# Interface Chemistry of a Minibinder Against a Corynebacterium DUF4284 Protein

The starting design is a 68-residue minibinder that lays its second and third helices, along with an N-terminal loop, against a putative DUF4284 family protein from Corynebacterium. All structures and binding outcomes described here come from computational prediction, and none has been measured.

Target sequence: MSAHTEPVSIWVGDFASEAELEGYLAIDYSEIHDDDDFLASAFTQDFEIEYYDEDCREAYRAEIGGLSWQELVEPLSYAEYFADQIPDTIDEKTCVIAVYNLAFDGHITHKNGVVFVGCYEYHR

Starting binder sequence: PPYPHRVFPEEYRELFEEILEKVRYLYEEEGLSAVEIFREVFKEFRKKHPNLELLGLMVNEAIRRVLQ

Predicted complex (target, then binder):
């Protein structure tokens, strides 16, 4: 591990449309109160994520199914750092969610068809 | 990089500068993490601006600018 690497956490899933993926990820900042534990989106509630920088998120829905891991993550900005690290169990998913600068360590690794794949490292 | 800085309407310029100043203080003087800073700053400014829908985005952007 280099001293200047940064984490990226990646999930995969299936959504019927890009709009449904966008709705899953949308954070409603108007609902954050001092007693809330997690950001107010379906995604952050499902995986109990207290905070992440939404401007460090990349997500998309592939137009076709059956993509390999490498093909699925290829459009992501820093894919060269993790595309060769093929995970065991993602063959049926068409959506990817990458959150840069977040080292996800929660115990909920799958919810509502969305699966946490892993935390990887990248360099800016 | 895919992460451009947000720009907010001019009517919030002074408010955003206040938020930046608080975020910088908590980071530089108190050593808080991004999570701790977000919670403290959001809590403080939500009391003063209970209906401002942009507040969370403004706090997040301030954190990005200070901590980068």
């Amino acid at each position: 591990m280099s001293a200047h690497t940064e984490p990226v956490s990646i999930w995969v899933g299936d959504f019927a449309s890009e709009a449904e993926l966008e709705g899953y990820l949308a954070i409603d900042y108007s609902e954050i109160h001092d007693d809330d534990d997690f950001l107010a989106s379906a995604f952050t509630q499902d995986f109990e994520i207290e905070y992440y920088d939404e401007d460090c998120r990349e997500a998309y829905r592939a137009e076709i199914g059956g993509l390999s891991w490498q093909e699925l993550v290829e459009p992501l900005s820093y894919a060269e750092y993790f595309a060769d690290q093929i995970p065991d169990t993602i063959d049926e998913k068409t959506c990817v969610i990458a959150v840069y600068n977040l080292a996800f360590d929660g115990h909920i690794t799958h919810k509502n068809g969305v699966v946490f794949v892993g935390c990887y490292e990248y360099h800016r | 990089p895919p992460y451009p800085h947000r720009v907010f309407p001019e009517e919030y310029r002074e408010l955003f500068e206040e938020i930046l100043e608080k975020v910088r203080y908590l980071y530089e003087e108190e050593g808080l993490s991004a999570v701790e800073i977000f919670r403290e700053v959001f809590k403080e400014f939500r009391k003063k601006h209970p209906n401002l829908e942009l507040l969370g985005l403004m706090v997040n952007e301030a954190i990005r600018r200070v901590l980068q």

The target site consists mostly of loops rich in acidic and aromatic residues. On binder helix 2, Ala34, Val35 and Phe38 gather around target Tyr51, while Phe42 rests on target Ile32. On helix 3, Asn60 hydrogen-bonds to target Tyr51 and Asp53, and Arg64 forms salt bridges with target Asp53 and Asp55. From the binder's N-terminal loop, Tyr3 lies against target Asp55 and Cys56, and Arg6 pairs with target Glu54 and Asp55.

Each mutant is built from, and compared with, the best design so far, called the incumbent.

## The N-terminal loop and the acidic patch

Predicted binding to the target after P4F is reduced. Binder Pro4 has no consistent contact with the target, and the phenylalanine mutant cannot be placed on the target with confidence. Proline may help by restricting the loop backbone in this sequence, but the contacts offer no explanation.

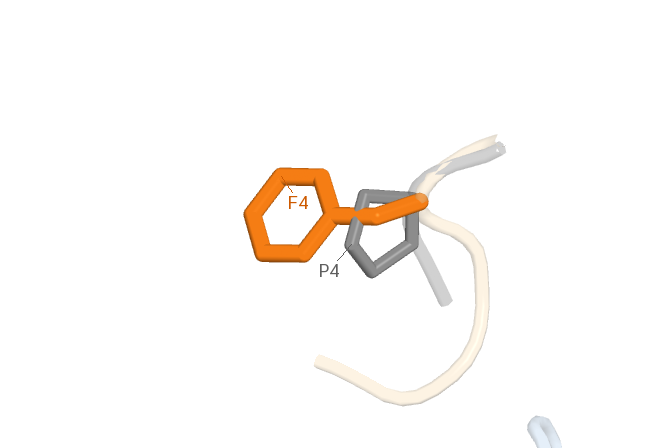
The P4F site, with the old side chain gray and the new one orange; target residues, blue in the close-ups, are too distant to appear here. Each close-up shows one of several predicted models, with close polar atoms joined by dashes; only those that persist from model to model count as bonds in the text.

Under R46K/I63F/R64K, the computed affinity moves downward. Binder Arg46 only grazes target Tyr29 and Ser30, as Ile63 does target Tyr51, whereas Arg64 bridges target Asp53 and Asp55. Lysine keeps the charge but lacks the broad guanidinium group that suits neighbouring carboxylates. That is a plausible cost, although the mutant has no reliable bound arrangement and the replacements cannot be judged separately.

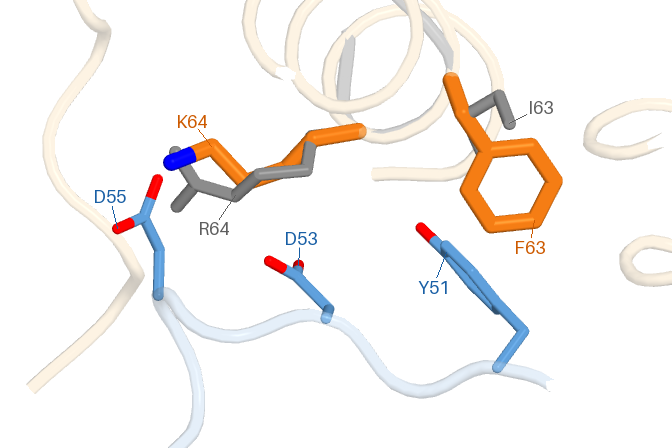
R64K and I63F beside target Tyr51, Asp53 and Asp55, with the mutant superimposed on the earlier design's pose.

Relative to the incumbent, E61R makes the modelled interaction weaker. Glu61, on binder helix 3, sits near the like charge of target Asp55, so reversing its sign might seem attractive. Yet the arginine mutant finds no well-defined position on the target, a result that local charge does not explain.

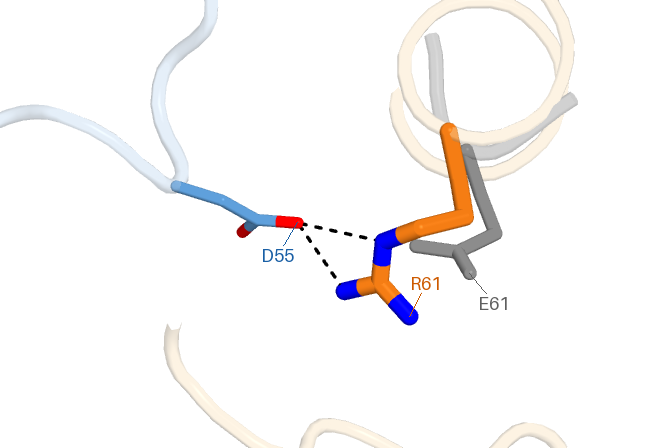
E61R shown with target Asp55.

For Y3F/L57N/R64A, the prediction is an impairment, with an uncertain binding geometry. The binder loses the hydroxyl of Tyr3 beside target Asp55 and Cys56, trades the leucine resting on target Tyr29 for a polar amide, and gives up the charge of Arg64. Both mutants that replace Arg64 thus fare worse, which suggests that its salt bridges matter, though neither isolates it.

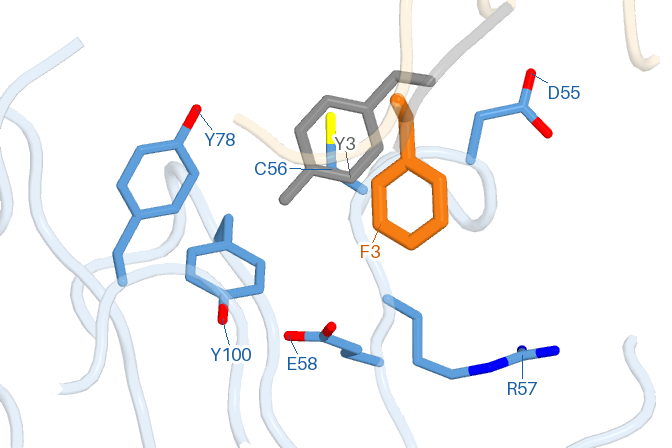
Y3F among target Asp55, Cys56, Arg57, Glu58, Tyr78 and Tyr100.

## Around target Tyr29 and Tyr51

The predicted effect of G56P on binding is strongly positive, and this mutant becomes the incumbent. Gly56, on binder helix 3, scarcely reaches target Tyr29, whereas the proline ring sits against it. Proline offers a compact nonpolar surface to the aromatic ring and stiffens a backbone that glycine leaves flexible, and either property could contribute. Elsewhere, binder Pro2 meets target Ser77 and binder Arg46 hydrogen-bonds to the backbone of target Ile32, while binder Asn60 loses its bond to target Asp53.

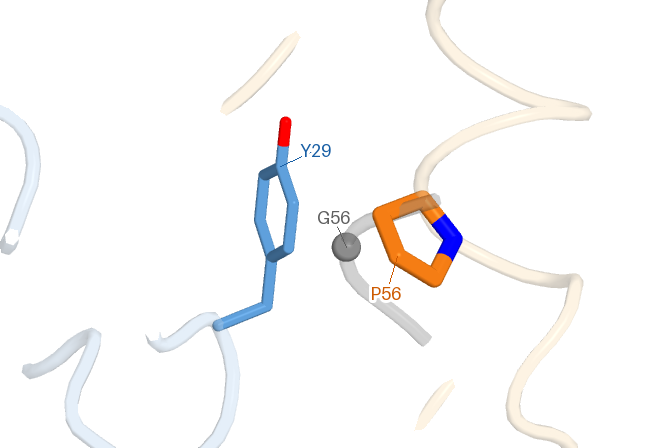
G56P shown with target Tyr29.

Next to the incumbent, the Y3N/P4F/V35A mutant is predicted to bind better, and all three replacements are carried forward. Binder Tyr3 had been lying against target Cys56 and Tyr100, but neither Asn3 nor Phe4 holds a persistent contact in this model. Binder Ala35 only brushes target Glu50 and Tyr51, where valine had packed. A hydrogen bond appears between binder Arg39 and the backbone of target His33, and that between binder Arg46 and target Ile32 disappears. These contacts do not readily explain the gain. Notably, P4F, unfavourable alone in the starting design, is accommodated in this different sequence.

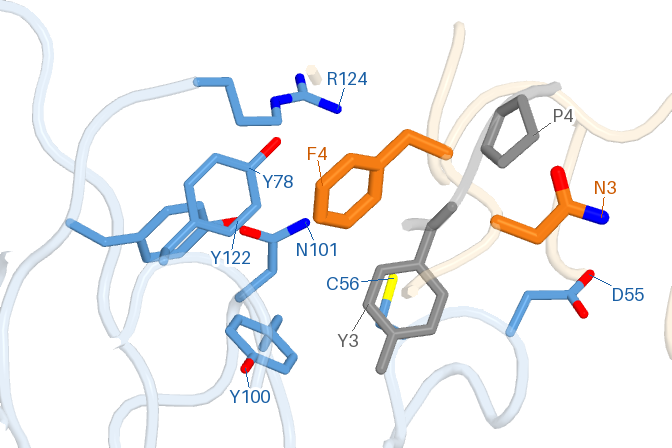
Y3N and P4F with target Asp55, Cys56, Tyr78, Tyr100, Asn101, Tyr122 and Arg124.

Modelled binding after P56E is sharply reduced. The binder proline that lay on target Tyr29 is gone, and no dependable complex emerges. Glutamate is flexible and brings negative charge to an already acidic surface. Taken with the glycine result, this suggests that the position rewards the rigid, nonpolar ring of proline.

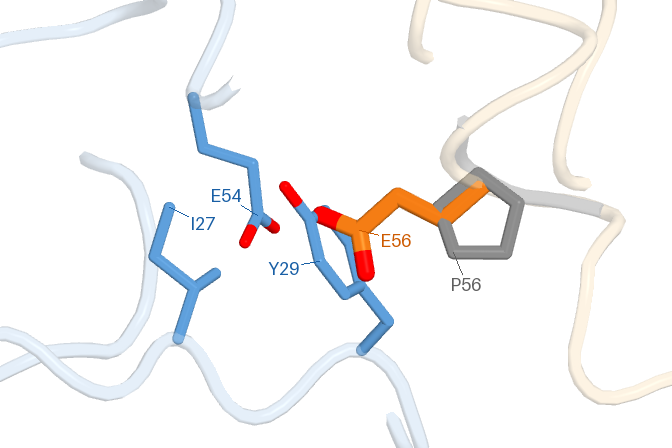
P56E near target Ile27, Tyr29 and Glu54, with the mutant overlaid on the earlier design's pose.

Under R6H/F42Y/I63D, the expected affinity falls steeply, and the binder's placement becomes uncertain. In the incumbent, Arg6 pairs with target Asp55, Phe42 covers target Tyr29 and Ile32, and Ile63 lightly touches target Tyr51. Histidine is mostly uncharged at neutral pH and aspartate is negative, so a poorer charge match is a reasonable inference. This mutant alone cannot apportion the loss.

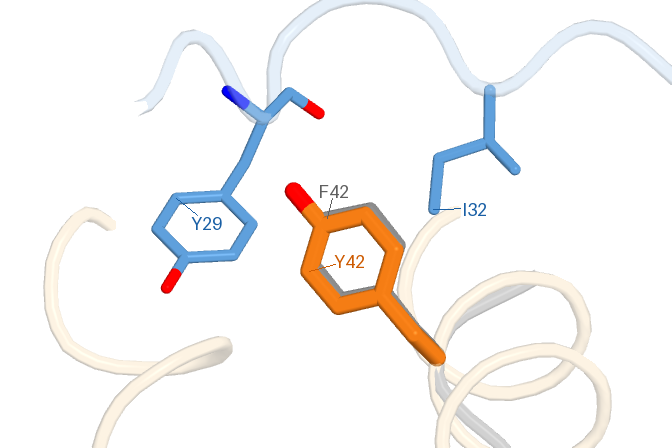
F42Y beside target Tyr29 and Ile32, with the mutant placed in the earlier design's pose.

Relative to the incumbent, A34I/F38Y/F42Y makes the predicted interaction much weaker. Binder Ile34 still meets target Tyr51, and binder Tyr38 keeps target Tyr29, Ile32 and Tyr51 while adding Leu39. Binder Tyr42 retains the old packing and hydrogen-bonds to the backbone of target Tyr29. Binder Ala35 settles onto target Glu50, and binder Leu57 leaves target Glu54. Little here accounts for so large a loss. Extra bulk at position 34 or a poorly satisfied hydroxyl at position 38 may be costly, but neither is tested alone.

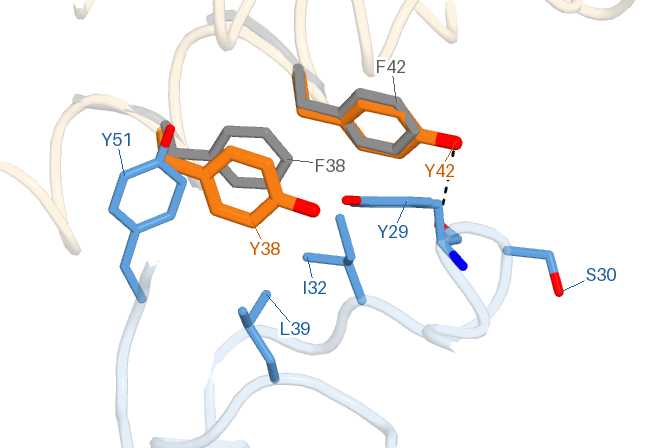
F38Y and F42Y with target Tyr29, Ser30, Ile32, Leu39 and Tyr51.

N60R registers as a computed impairment. On binder helix 3, Asn60 lies against target Tyr51 and Asp53 and hydrogen-bonds to the tyrosine. Arginine keeps the packing but exchanges that bond for one to target Tyr29, adding a salt bridge to target Glu54. Although binder Ala35 gains contact with target Glu50, binder Pro2, Arg39 and Leu57 lose theirs with target Ser77, His33 and Glu54, respectively. The longer side chain may reach its new partners at the expense of the wider fit.

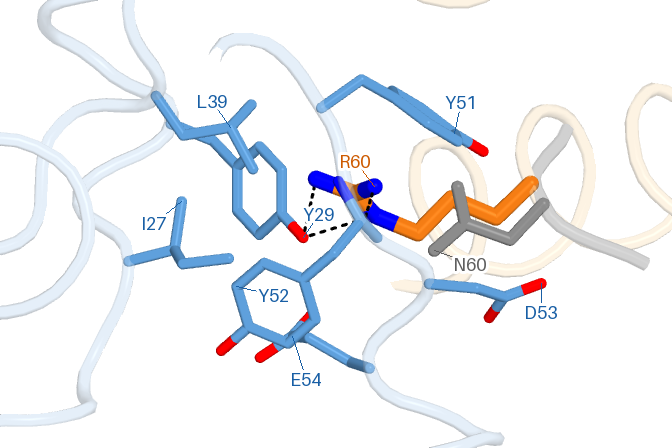
N60R amid target Ile27, Tyr29, Leu39 and Tyr51 through Glu54.

## The binder's N-terminus near target Ser77

The modelled effect of P2M on binding is strongly negative. Binder Pro2 nestles against target Cys56, Ser77 and Tyr100. Methionine contacts target Cys56, Glu58 and Tyr100 and makes a backbone hydrogen bond with target Ser77, so the loss is not evident from the contacts. It may instead reflect the cost of ordering a more flexible terminus.

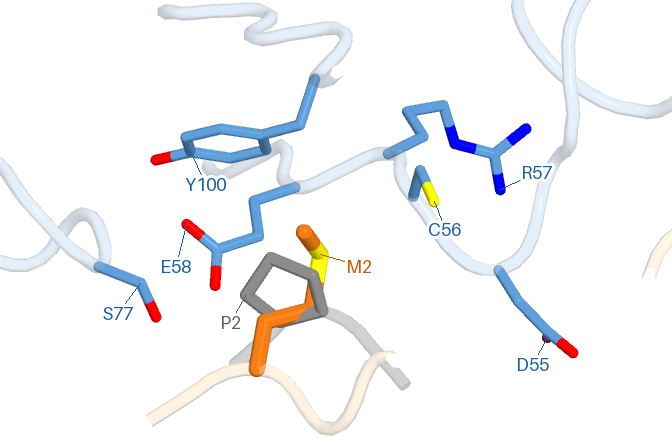
P2M with target Asp55 through Glu58, Ser77 and Tyr100.

Next to the incumbent, the P2R mutant is expected to bind worse. Arginine gives up the packing of the proline and only skims target Ser77 and Tyr78, while binder Pro1 comes to rest on target Glu58. Since a nonpolar and a charged flexible side chain both fall short, the shape or rigidity of proline is probably what suits this position.

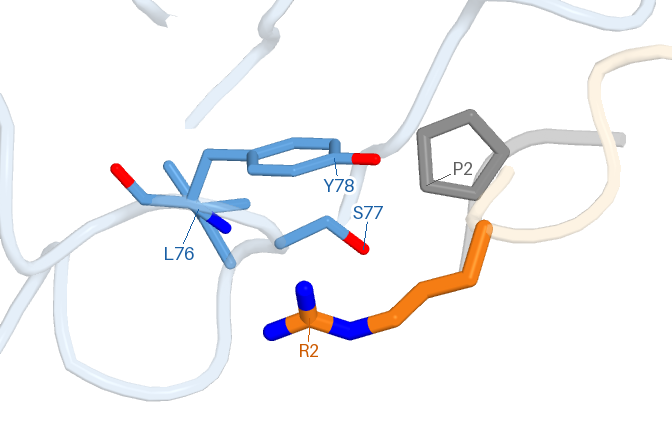
P2R near target Leu76, Ser77 and Tyr78, with the old binder superimposed on the new pose.

## Along helix 2

Predicted binding after E40R is improved, and the mutant becomes the incumbent. Neither glutamate nor arginine at this binder position makes a lasting target contact, and neighbouring Arg39 loses its hydrogen bond to the backbone of target His33. Direct contacts therefore do not explain the gain. Longer-range attraction to the acidic target is plausible, although E61R shows that such a reversal does not help everywhere.

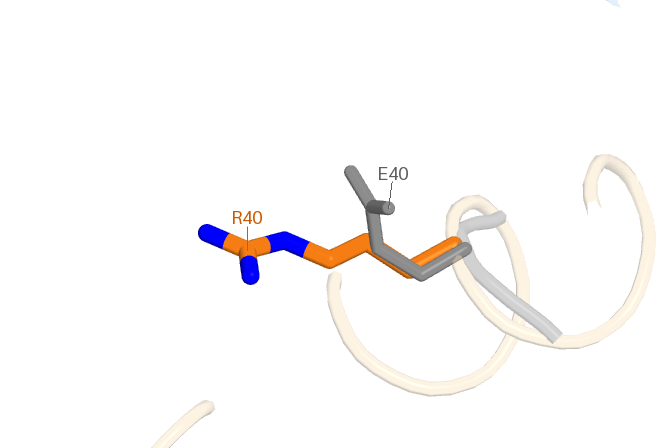
The E40R site, with no target residue near enough to be drawn.

Under F42Y, the computed affinity hardly moves, and phenylalanine is retained. Binder Phe42 lies against target Tyr29 and Ile32; tyrosine keeps the Ile32 contact but trades packing on Tyr29 for a hydrogen bond to its backbone. Binder Gln68 also loses a hydrogen bond to target Arg124. This neutral result suggests that the large losses in the earlier mutants containing F42Y owe more to the accompanying replacements, though the background has since changed.

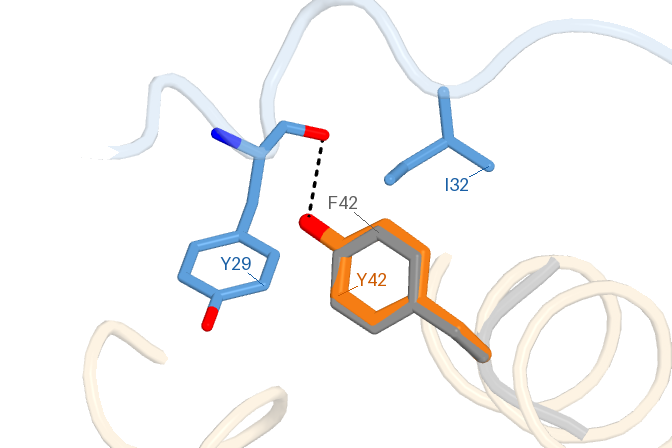
F42Y shown with target Tyr29 and Ile32.

Relative to the incumbent, V41A makes the modelled interaction neither appreciably stronger nor weaker, and it is not adopted. Neither side chain engages the target consistently, which fits the tolerance. The contacts of binder Ile63 with target Tyr51 and binder Gln68 with target Arg124 lapse without evident cost.

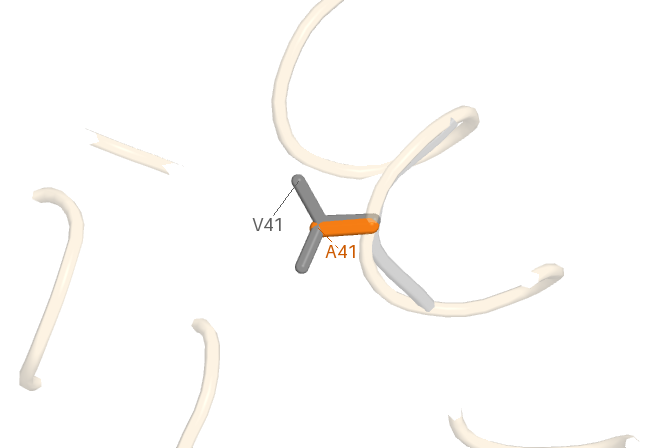
The V41A site, where no target residue lies within drawing range.

For A35T, the prediction is an impairment. Binder Ala35 now rests on target Glu50, whereas threonine leans on target Tyr51. Binder Arg39 gains a hydrogen bond to the backbone of target Asp37, but binder Ile63 leaves target Tyr51, and binder Phe4 loses the contacts it makes in the incumbent with target Tyr78 and Tyr122. A β-branched side chain may shift how the helix seats. That would fit the earlier gain when valine was removed, although V35A was never isolated.

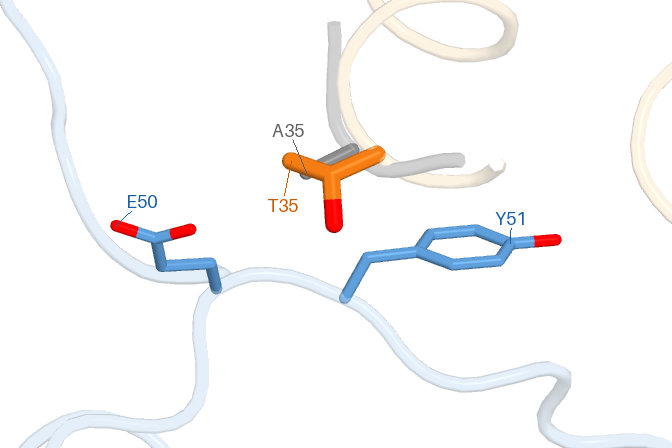
A35T beside target Glu50 and Tyr51.

## The interface as a whole

The best design carries Y3N/P4F/V35A/E40R/G56P. It is predicted to bind far better than the starting design, through a confidently modelled interface.

Final binder sequence: PPNFHRVFPEEYRELFEEILEKVRYLYEEEGLSAAEIFRRVFKEFRKKHPNLELLPLMVNEAIRRVLQ

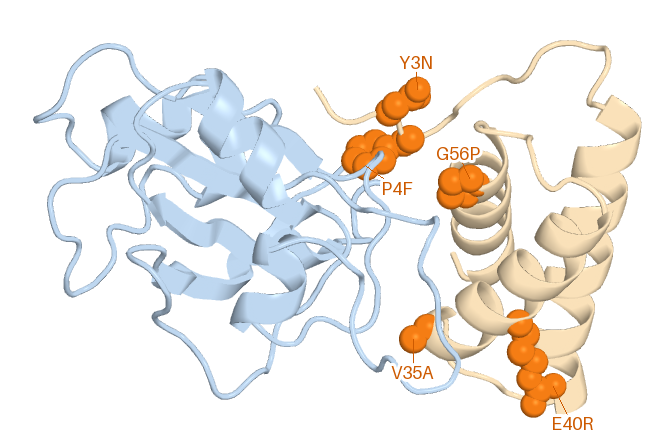
The whole final complex, with the target pale blue, the binder pale orange and the side chains that differ from the start as orange spheres.

The predictions favor a binder that covers target Tyr29, Ile32 and Tyr51 with closely fitting nonpolar groups. Proline at binder position 56 has the clearest support, accompanied by phenylalanine at 38, phenylalanine or tyrosine at 42, and alanines at 34 and 35. A short amide at position 60 supplies the hydrogen bond to target Tyr51. In the binder's N-terminal loop, Pro2 is preferred, Asn3 makes a backbone hydrogen bond with target Asp55, and Phe4 lies among target Cys56, Tyr78, Tyr100, Tyr122 and Arg124.

Around this core, the models favor selectively placed positive charge. Binder Arg6, Lys43 and Arg64 pair with target Asp55, Asp34 and Asp53, respectively, and binder Arg40 helps without a steady partner. The predictions argue against long, flexible side chains at binder position 2, glycine or glutamate at 56, threonine at 35 and arginine at 60 or 61. Less certainly, because the replacements came in groups, they also discourage enlarging positions 34 and 38, placing an acid at 63, or giving up the arginines at 6 and 64.